# Nanobody edits against a Thermococcus barophilus protein

The target was the polymerase nucleotidyl transferase domain-containing protein from Thermococcus barophilus.

Target sequence: MLEEVKRIILEESSKLGITVENVILFGSRARGNYRKDSDWDILIIVKEPLSRTEYRELWRRIYEKVELPADILIVSKKDFEKLKGLKGYVYYYASKEGVKI

Starting nanobody, numbered sequentially rather than by an antibody scheme: QVQLQESGGGLVQAGGSLRLSCAASGGFSIILDMGWFRQAPGKEREFVAASDWDGGSTYYADSVRGRFTISRDNAKNTVYLEMNSLKPEDTAVYYCAARLPGNFRVGSERYWVFWGQGTQVTVSS

All structures and binding effects described here were predicted, not measured.

## Trial 1: S29D/F104P/Y111G/F114N

Per the model, binding after S29D/F104P/Y111G/F114N fell below that of the starting design, which was retained. The edits added a charge to CDR1 and removed three aromatic side chains from CDR3. Neither design could be placed reliably on the target, so contacts could not explain the loss.

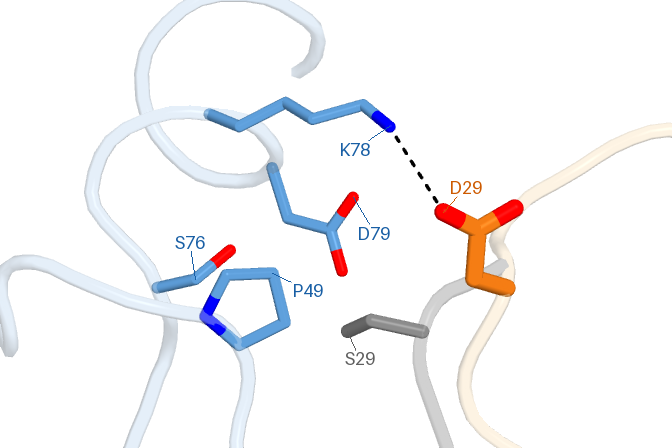
S29D is shown near target Pro49, Ser76, Lys78 and Asp79, with the old side chain gray, the new one orange and target residues blue. In every panel, a dashed line is a polar contact in that particular model; the discussion ignores those that don't recur across predictions.

## Trial 2: N103S

The N103S variant's affinity was estimated to be higher than that of the starting design, making it the best design so far. A defined binding mode emerged, in which Ser103 of CDR3 hydrogen-bonded to Asp71 on a target strand. The short hydroxyl side chain may have fitted against this carboxylate better than the longer amide.

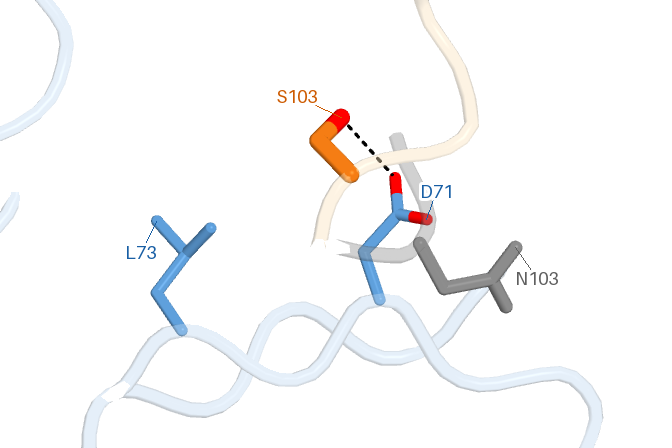
N103S is shown with target Asp71 and Leu73, the old binder overlaid on the new pose.

## Trial 3: I31K/W53F/P101Y/R105Y

Upon I31K/W53F/P101Y/R105Y, the complex was predicted to form much less readily than with the best design so far. Binder Ile31 (CDR1), Trp53 (CDR2) and Pro101 (CDR3) had rested against target Arg52, Arg56 and Tyr55, respectively. Arg105 of CDR3 had formed salt bridges with target Asp39, Asp41 and Asp71.

The variant had no dependable placement. Removing the acidic patch's partner or bringing lysine near target Arg52 could have contributed, but neither change was tested alone.

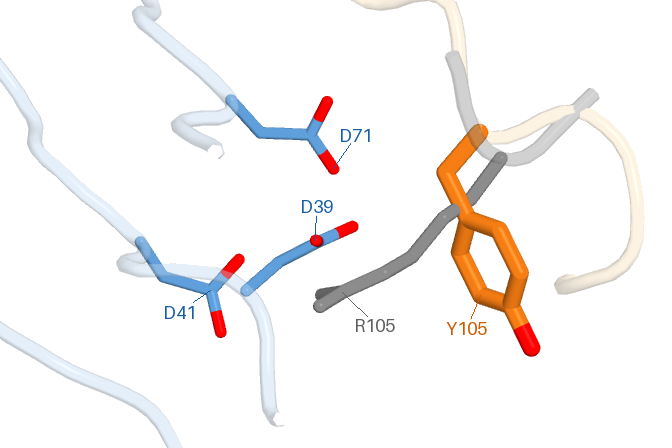
R105Y is overlaid on the earlier pose beside target Asp39, Asp41 and Asp71.

## Trial 4: F114V

Modelled binding after F114V dropped sharply relative to the best design so far. Phe114 of CDR3 had only grazed target Leu83, yet valine left the binding mode uncertain. So light a contact did not explain the loss; the ring may also have supported the loop's shape.

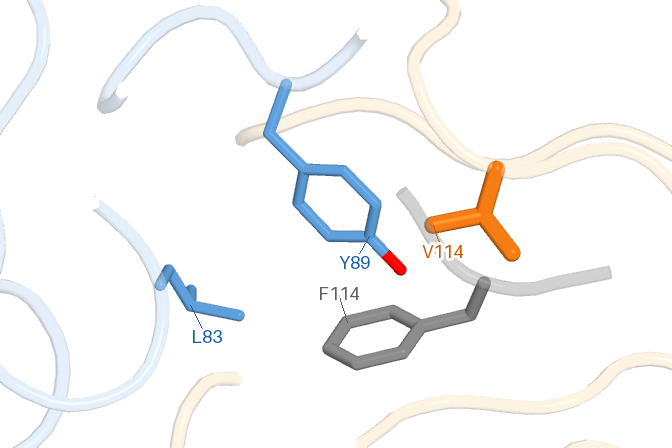
F114V is shown with target Leu83 and Tyr89.

## Trial 5: R110K

The R110K variant's estimated affinity was lower than that of the best design so far. Arg110 of CDR3 had shared a backbone-to-backbone hydrogen bond with target Val90. Lysine kept the charge and could in principle make the same bond, so this contact did not explain why the variant lacked a clear placement.

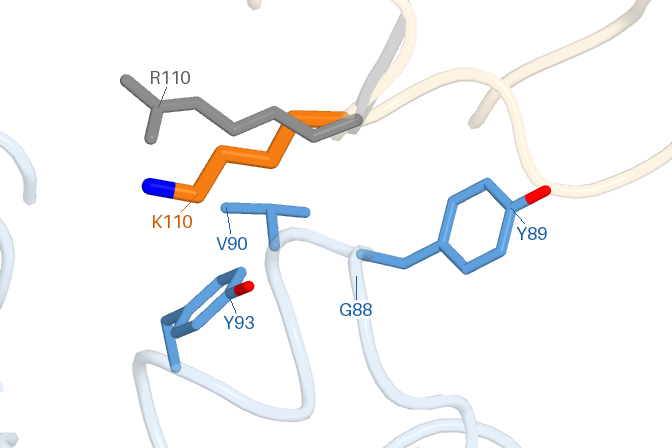
R110K is overlaid on the earlier pose near target Gly88, Tyr89, Val90 and Tyr93.

## Trial 6: R105D/R110K

With R105D/R110K, the complex was expected to form less readily than with the best design so far, and its geometry was unresolved. Binder Asp105 would bring a negative charge to the target aspartates that arginine had paired with. Repulsion was plausible, but R110K had been unfavorable alone, leaving the cost of the charge reversal unknown.

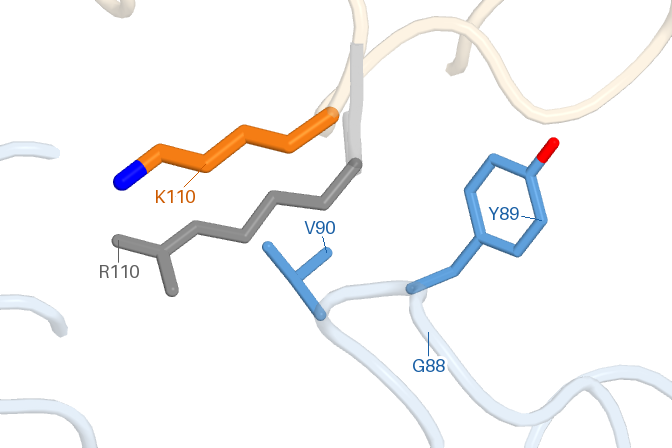
R110K is shown with target Gly88, Tyr89 and Val90.

## Trial 7: W53D/S103I/Y111R/V113F

Per the model, binding after W53D/S103I/Y111R/V113F fell far below that of the best design so far, with no reliable pose. In CDR3, Tyr111 had lain against target Leu73 and Val90, and Val113 against target Leu83, Tyr89 and Tyr91. Charge and extra bulk may have suited this hydrophobic surface poorly. However, the binder also lost the Trp53 ring and the Ser103 hydroxyl, so no single cause stood out.

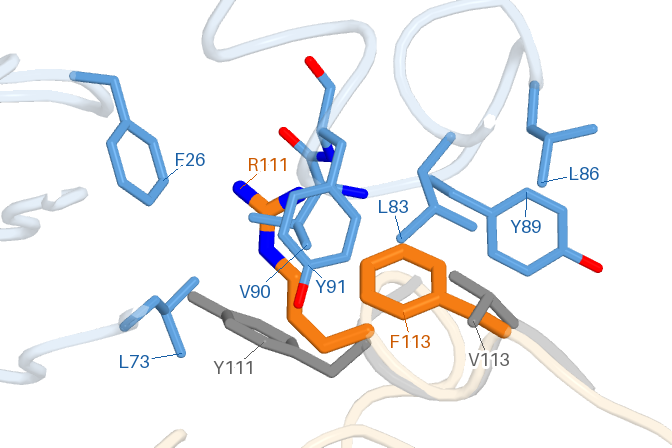
Y111R/V113F is overlaid on the earlier pose among target residues including Leu73, Leu83, Tyr89, Val90 and Tyr91.

## Trial 8: R110V

The R110V variant's affinity was estimated to be below that of the best design so far. As with lysine, its placement was uncertain and the backbone bond to target Val90 could not be confirmed. Both results suggested that arginine supplied something beyond that bond, perhaps support for CDR3.

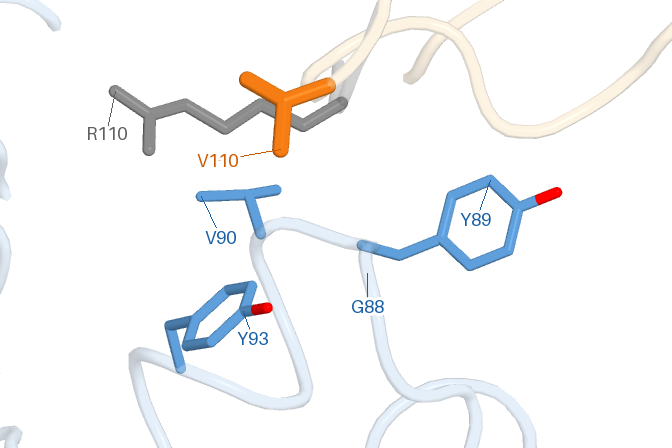
R110V is shown with target Gly88, Tyr89, Val90 and Tyr93.

## Trial 9: I31D/V113L

Upon I31D/V113L, the modelled complex formed less readily than with the best design so far and had no settled geometry. Although aspartate could complement target Arg52, it gave up the nonpolar packing of binder Ile31 there. Leucine at binder position 113 may also have fitted less well among target Leu83, Tyr89 and Tyr91. The effects could not be separated.

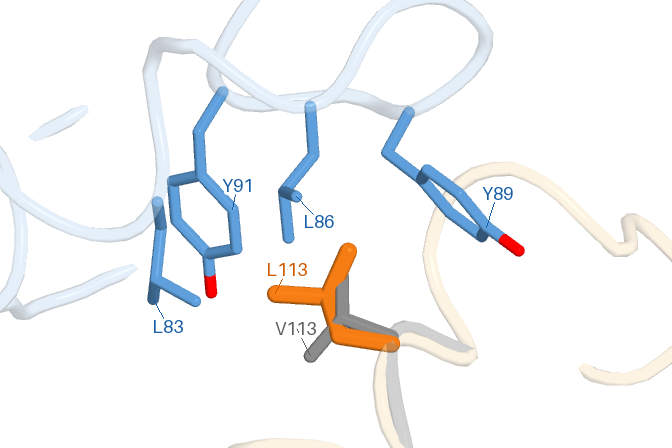
V113L is overlaid on the earlier pose beside target Leu83, Leu86, Tyr89 and Tyr91.

## Trial 10: I31P/P101W/R105L/R110L

Computed binding after I31P/P101W/R105L/R110L declined steeply from the best design so far, and the variant could not be positioned reliably. Binder Pro101 had met target Tyr55 through both packing and a backbone hydrogen bond. Removing this proline and adding one in CDR1 may have reshaped both loops, while binder Leu105 could not replace arginine's salt bridges.

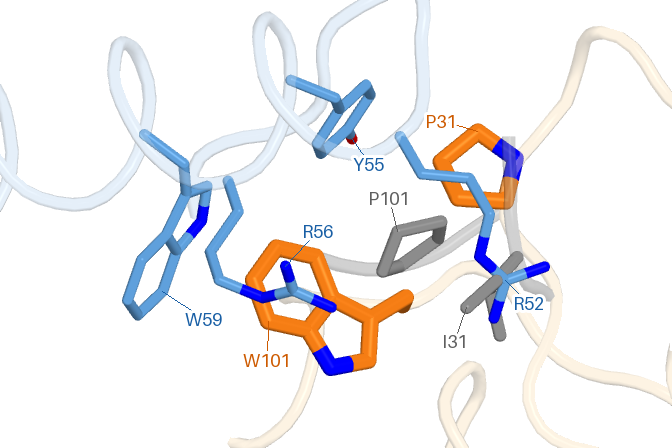
I31P/P101W is shown with target Arg52, Tyr55, Arg56 and Trp59.

## Trial 11: D54E/L100I

The D54E/L100I variant's affinity was estimated to exceed that of the best design so far, and both edits were carried forward with N103S. In CDR2, Asp54 had scarcely reached target Arg56, whereas Glu54 packed against it and formed a salt bridge. In CDR3, Ile100 kept leucine's contact with target Tyr91 but lost that with Val75. Glutamate's extra reach offered a plausible explanation, although neither edit was isolated.

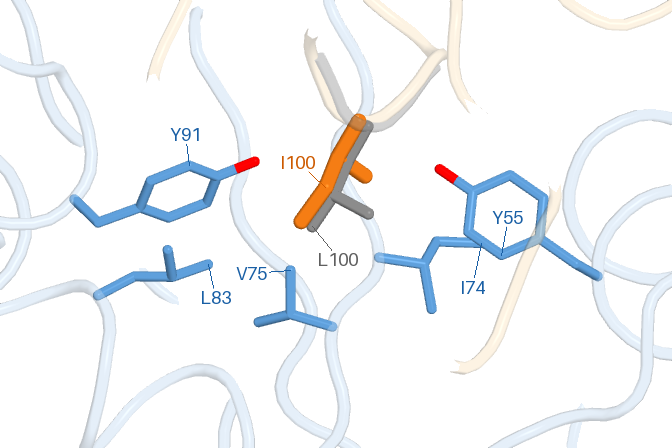
L100I is shown with target Tyr55, Ile74, Val75, Leu83 and Tyr91.

## Trial 12: I30N/I31N

Upon I30N/I31N, the complex was predicted to form far less readily than with the best design so far. In CDR1, Ile30 had lacked a steady partner, and Asn30 gained a backbone hydrogen bond to target Arg52. Binder Asn31, however, only brushed that arginine, against which Ile31 had packed. The lost packing may have outweighed the new bond.

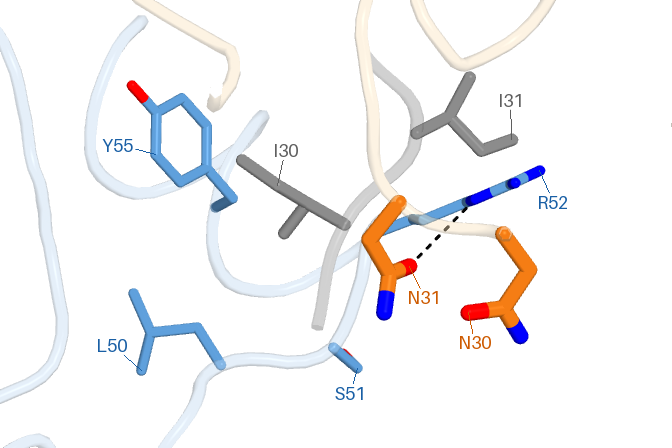
I30N/I31N is shown with target Leu50, Ser51, Arg52 and Tyr55.

## Trial 13: I30N/L32Y

Per the model, binding after I30N/L32Y fell greatly relative to the best design so far, and the pose became uncertain. Neither original CDR1 residue had touched the target consistently, so lost contacts offered no explanation. The larger tyrosine might have disturbed the binder's own packing.

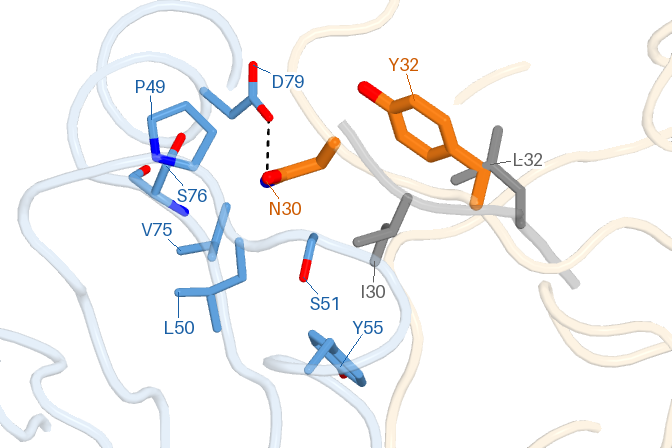
I30N/L32Y is shown with target residues including Leu50, Tyr55, Val75 and Asp79.

## Trial 14: Y111S/V113T

The Y111S/V113T variant's estimated affinity was much lower than that of the best design so far. Binder Tyr111 had covered target Leu73 and Val90 and, in this background, hydrogen-bonded to target Asp71. Binder Val113 had nestled among target Leu83, Tyr89 and Tyr91. Small polar replacements probably matched this largely nonpolar surface poorly, and no clear binding mode remained.

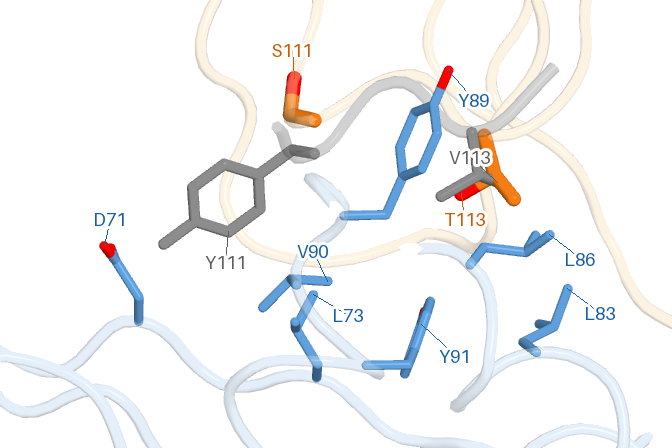
Y111S/V113T is shown with target residues including Asp71, Leu73, Leu83, Val90 and Tyr91.

## Trial 15: S29V/F104Y/Y111H/F114L

With S29V/F104Y/Y111H/F114L, the complex was expected to form much less readily than with the best design so far. Phe104 of CDR3 had packed against target Trp59 and Tyr63, with a backbone hydrogen bond to Asp71. Binder Phe114 had rested on target Leu83, while Ser29 of CDR1 had only skimmed target Asp79.

The variant's placement was unresolved. An added hydroxyl at binder position 104 or smaller side chains at 111 and 114 could have disrupted hydrophobic packing.

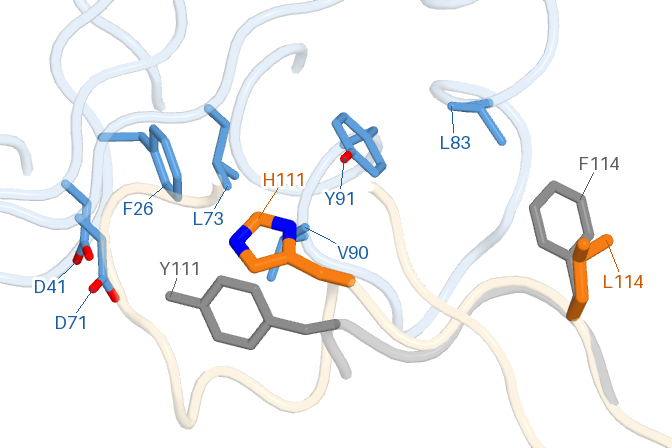
Y111H/F114L is overlaid on the earlier pose among target residues including Asp71, Leu73, Leu83 and Val90.

## Trial 16: W112Y

Modelled binding after W112Y dropped far below that of the best design so far. Trp112 of CDR3 had made only glancing contact with target Tyr89, which explained neither the size of the loss nor the variant's uncertain placement.

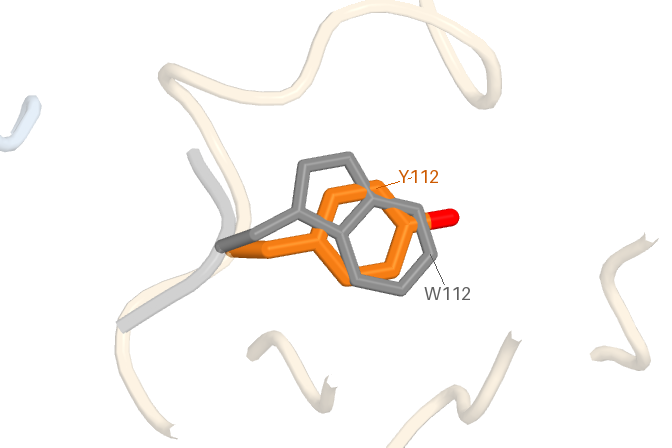
W112Y is shown with no target residue near enough to be drawn.

## Trial 17: F28T/I30N/S108E/W112Y

The F28T/I30N/S108E/W112Y variant's affinity was estimated to be much higher than that of the best design so far, and all four edits were kept. In CDR1, Thr28 touched target Asp79 more lightly than Phe28 had. Binder Asn30 again gained a backbone hydrogen bond to target Arg52, this time with binder Ile31 and Leu32 intact.

In CDR3, Glu108, like serine, had no steady partner, and Tyr112, like tryptophan, only grazed target Tyr89. Elsewhere, binder Val113 gained packing against target Leu86, while binder Gly102 lost a backbone-to-backbone hydrogen bond with target Ile72.

These changes did not fully explain the large gain, and no edit could be credited alone. Because W112Y had been strongly unfavorable by itself, the other edits apparently offset or altered its effect.

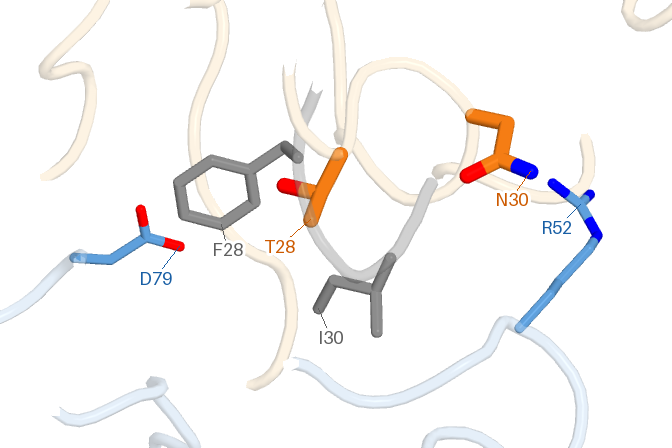
F28T/I30N is shown with target Arg52 and Asp79, the old binder overlaid on the new pose.

## Final design: F28T/I30N/D54E/L100I/N103S/S108E/W112Y

The design from trial 17 was the best overall. It had a confidently modelled interface and was predicted to bind far better than the starting nanobody.

Final sequence: QVQLQESGGGLVQAGGSLRLSCAASGGTSNILDMGWFRQAPGKEREFVAASDWEGGSTYYADSVRGRFTISRDNAKNTVYLEMNSLKPEDTAVYYCAARIPGSFRVGEERYYVFWGQGTQVTVSS

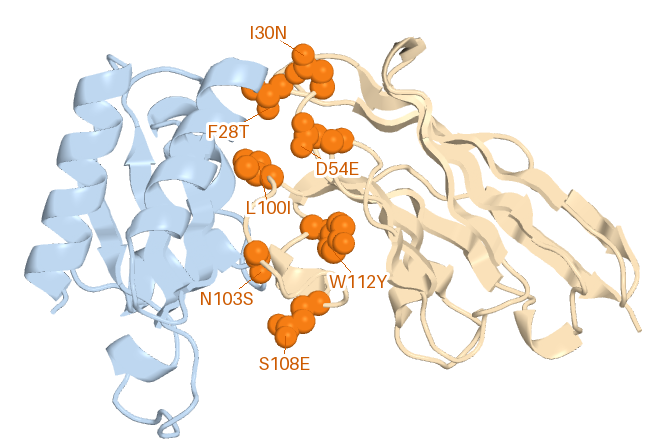
The final complex is shown with the target pale blue, the binder pale orange and side chains that differ from the start as orange spheres.

## What the predictions favored

At the target's acidic patch, the predictions favored a small hydrogen-bonding serine at binder position 103, facing target Asp71, and a positive Arg105 paired with target Asp41 and Asp71. N103S was the only improvement traced to a single edit.

Along the target helix from Arg52 to Tyr63, they favored nonpolar and aromatic packing from binder Ile31, Trp53, Pro101 and Phe104. Polar links accompanied this packing: a backbone hydrogen bond between binder Asn30 and target Arg52, and a glutamate at binder position 54 long enough to pair with target Arg56.

The target's hydrophobic surface around Leu73, Leu83, Leu86 and Tyr89 to Tyr91 was best matched by aromatic Tyr111 and Phe114 and compact Val113 in the binder. Binder Arg110 added a backbone bond to target Val90, and framework Gln1 and Trp115 hydrogen-bonded to target Lys82 and Tyr89, respectively.

Single edits argued against shrinking binder Phe114 or replacing Arg110, even with lysine. Combined edits argued, less directly, against removing the charge at binder position 105, placing polar residues at 31 or 113, or replacing Tyr111. Tyrosine at 112 was favored only together with F28T/I30N/S108E.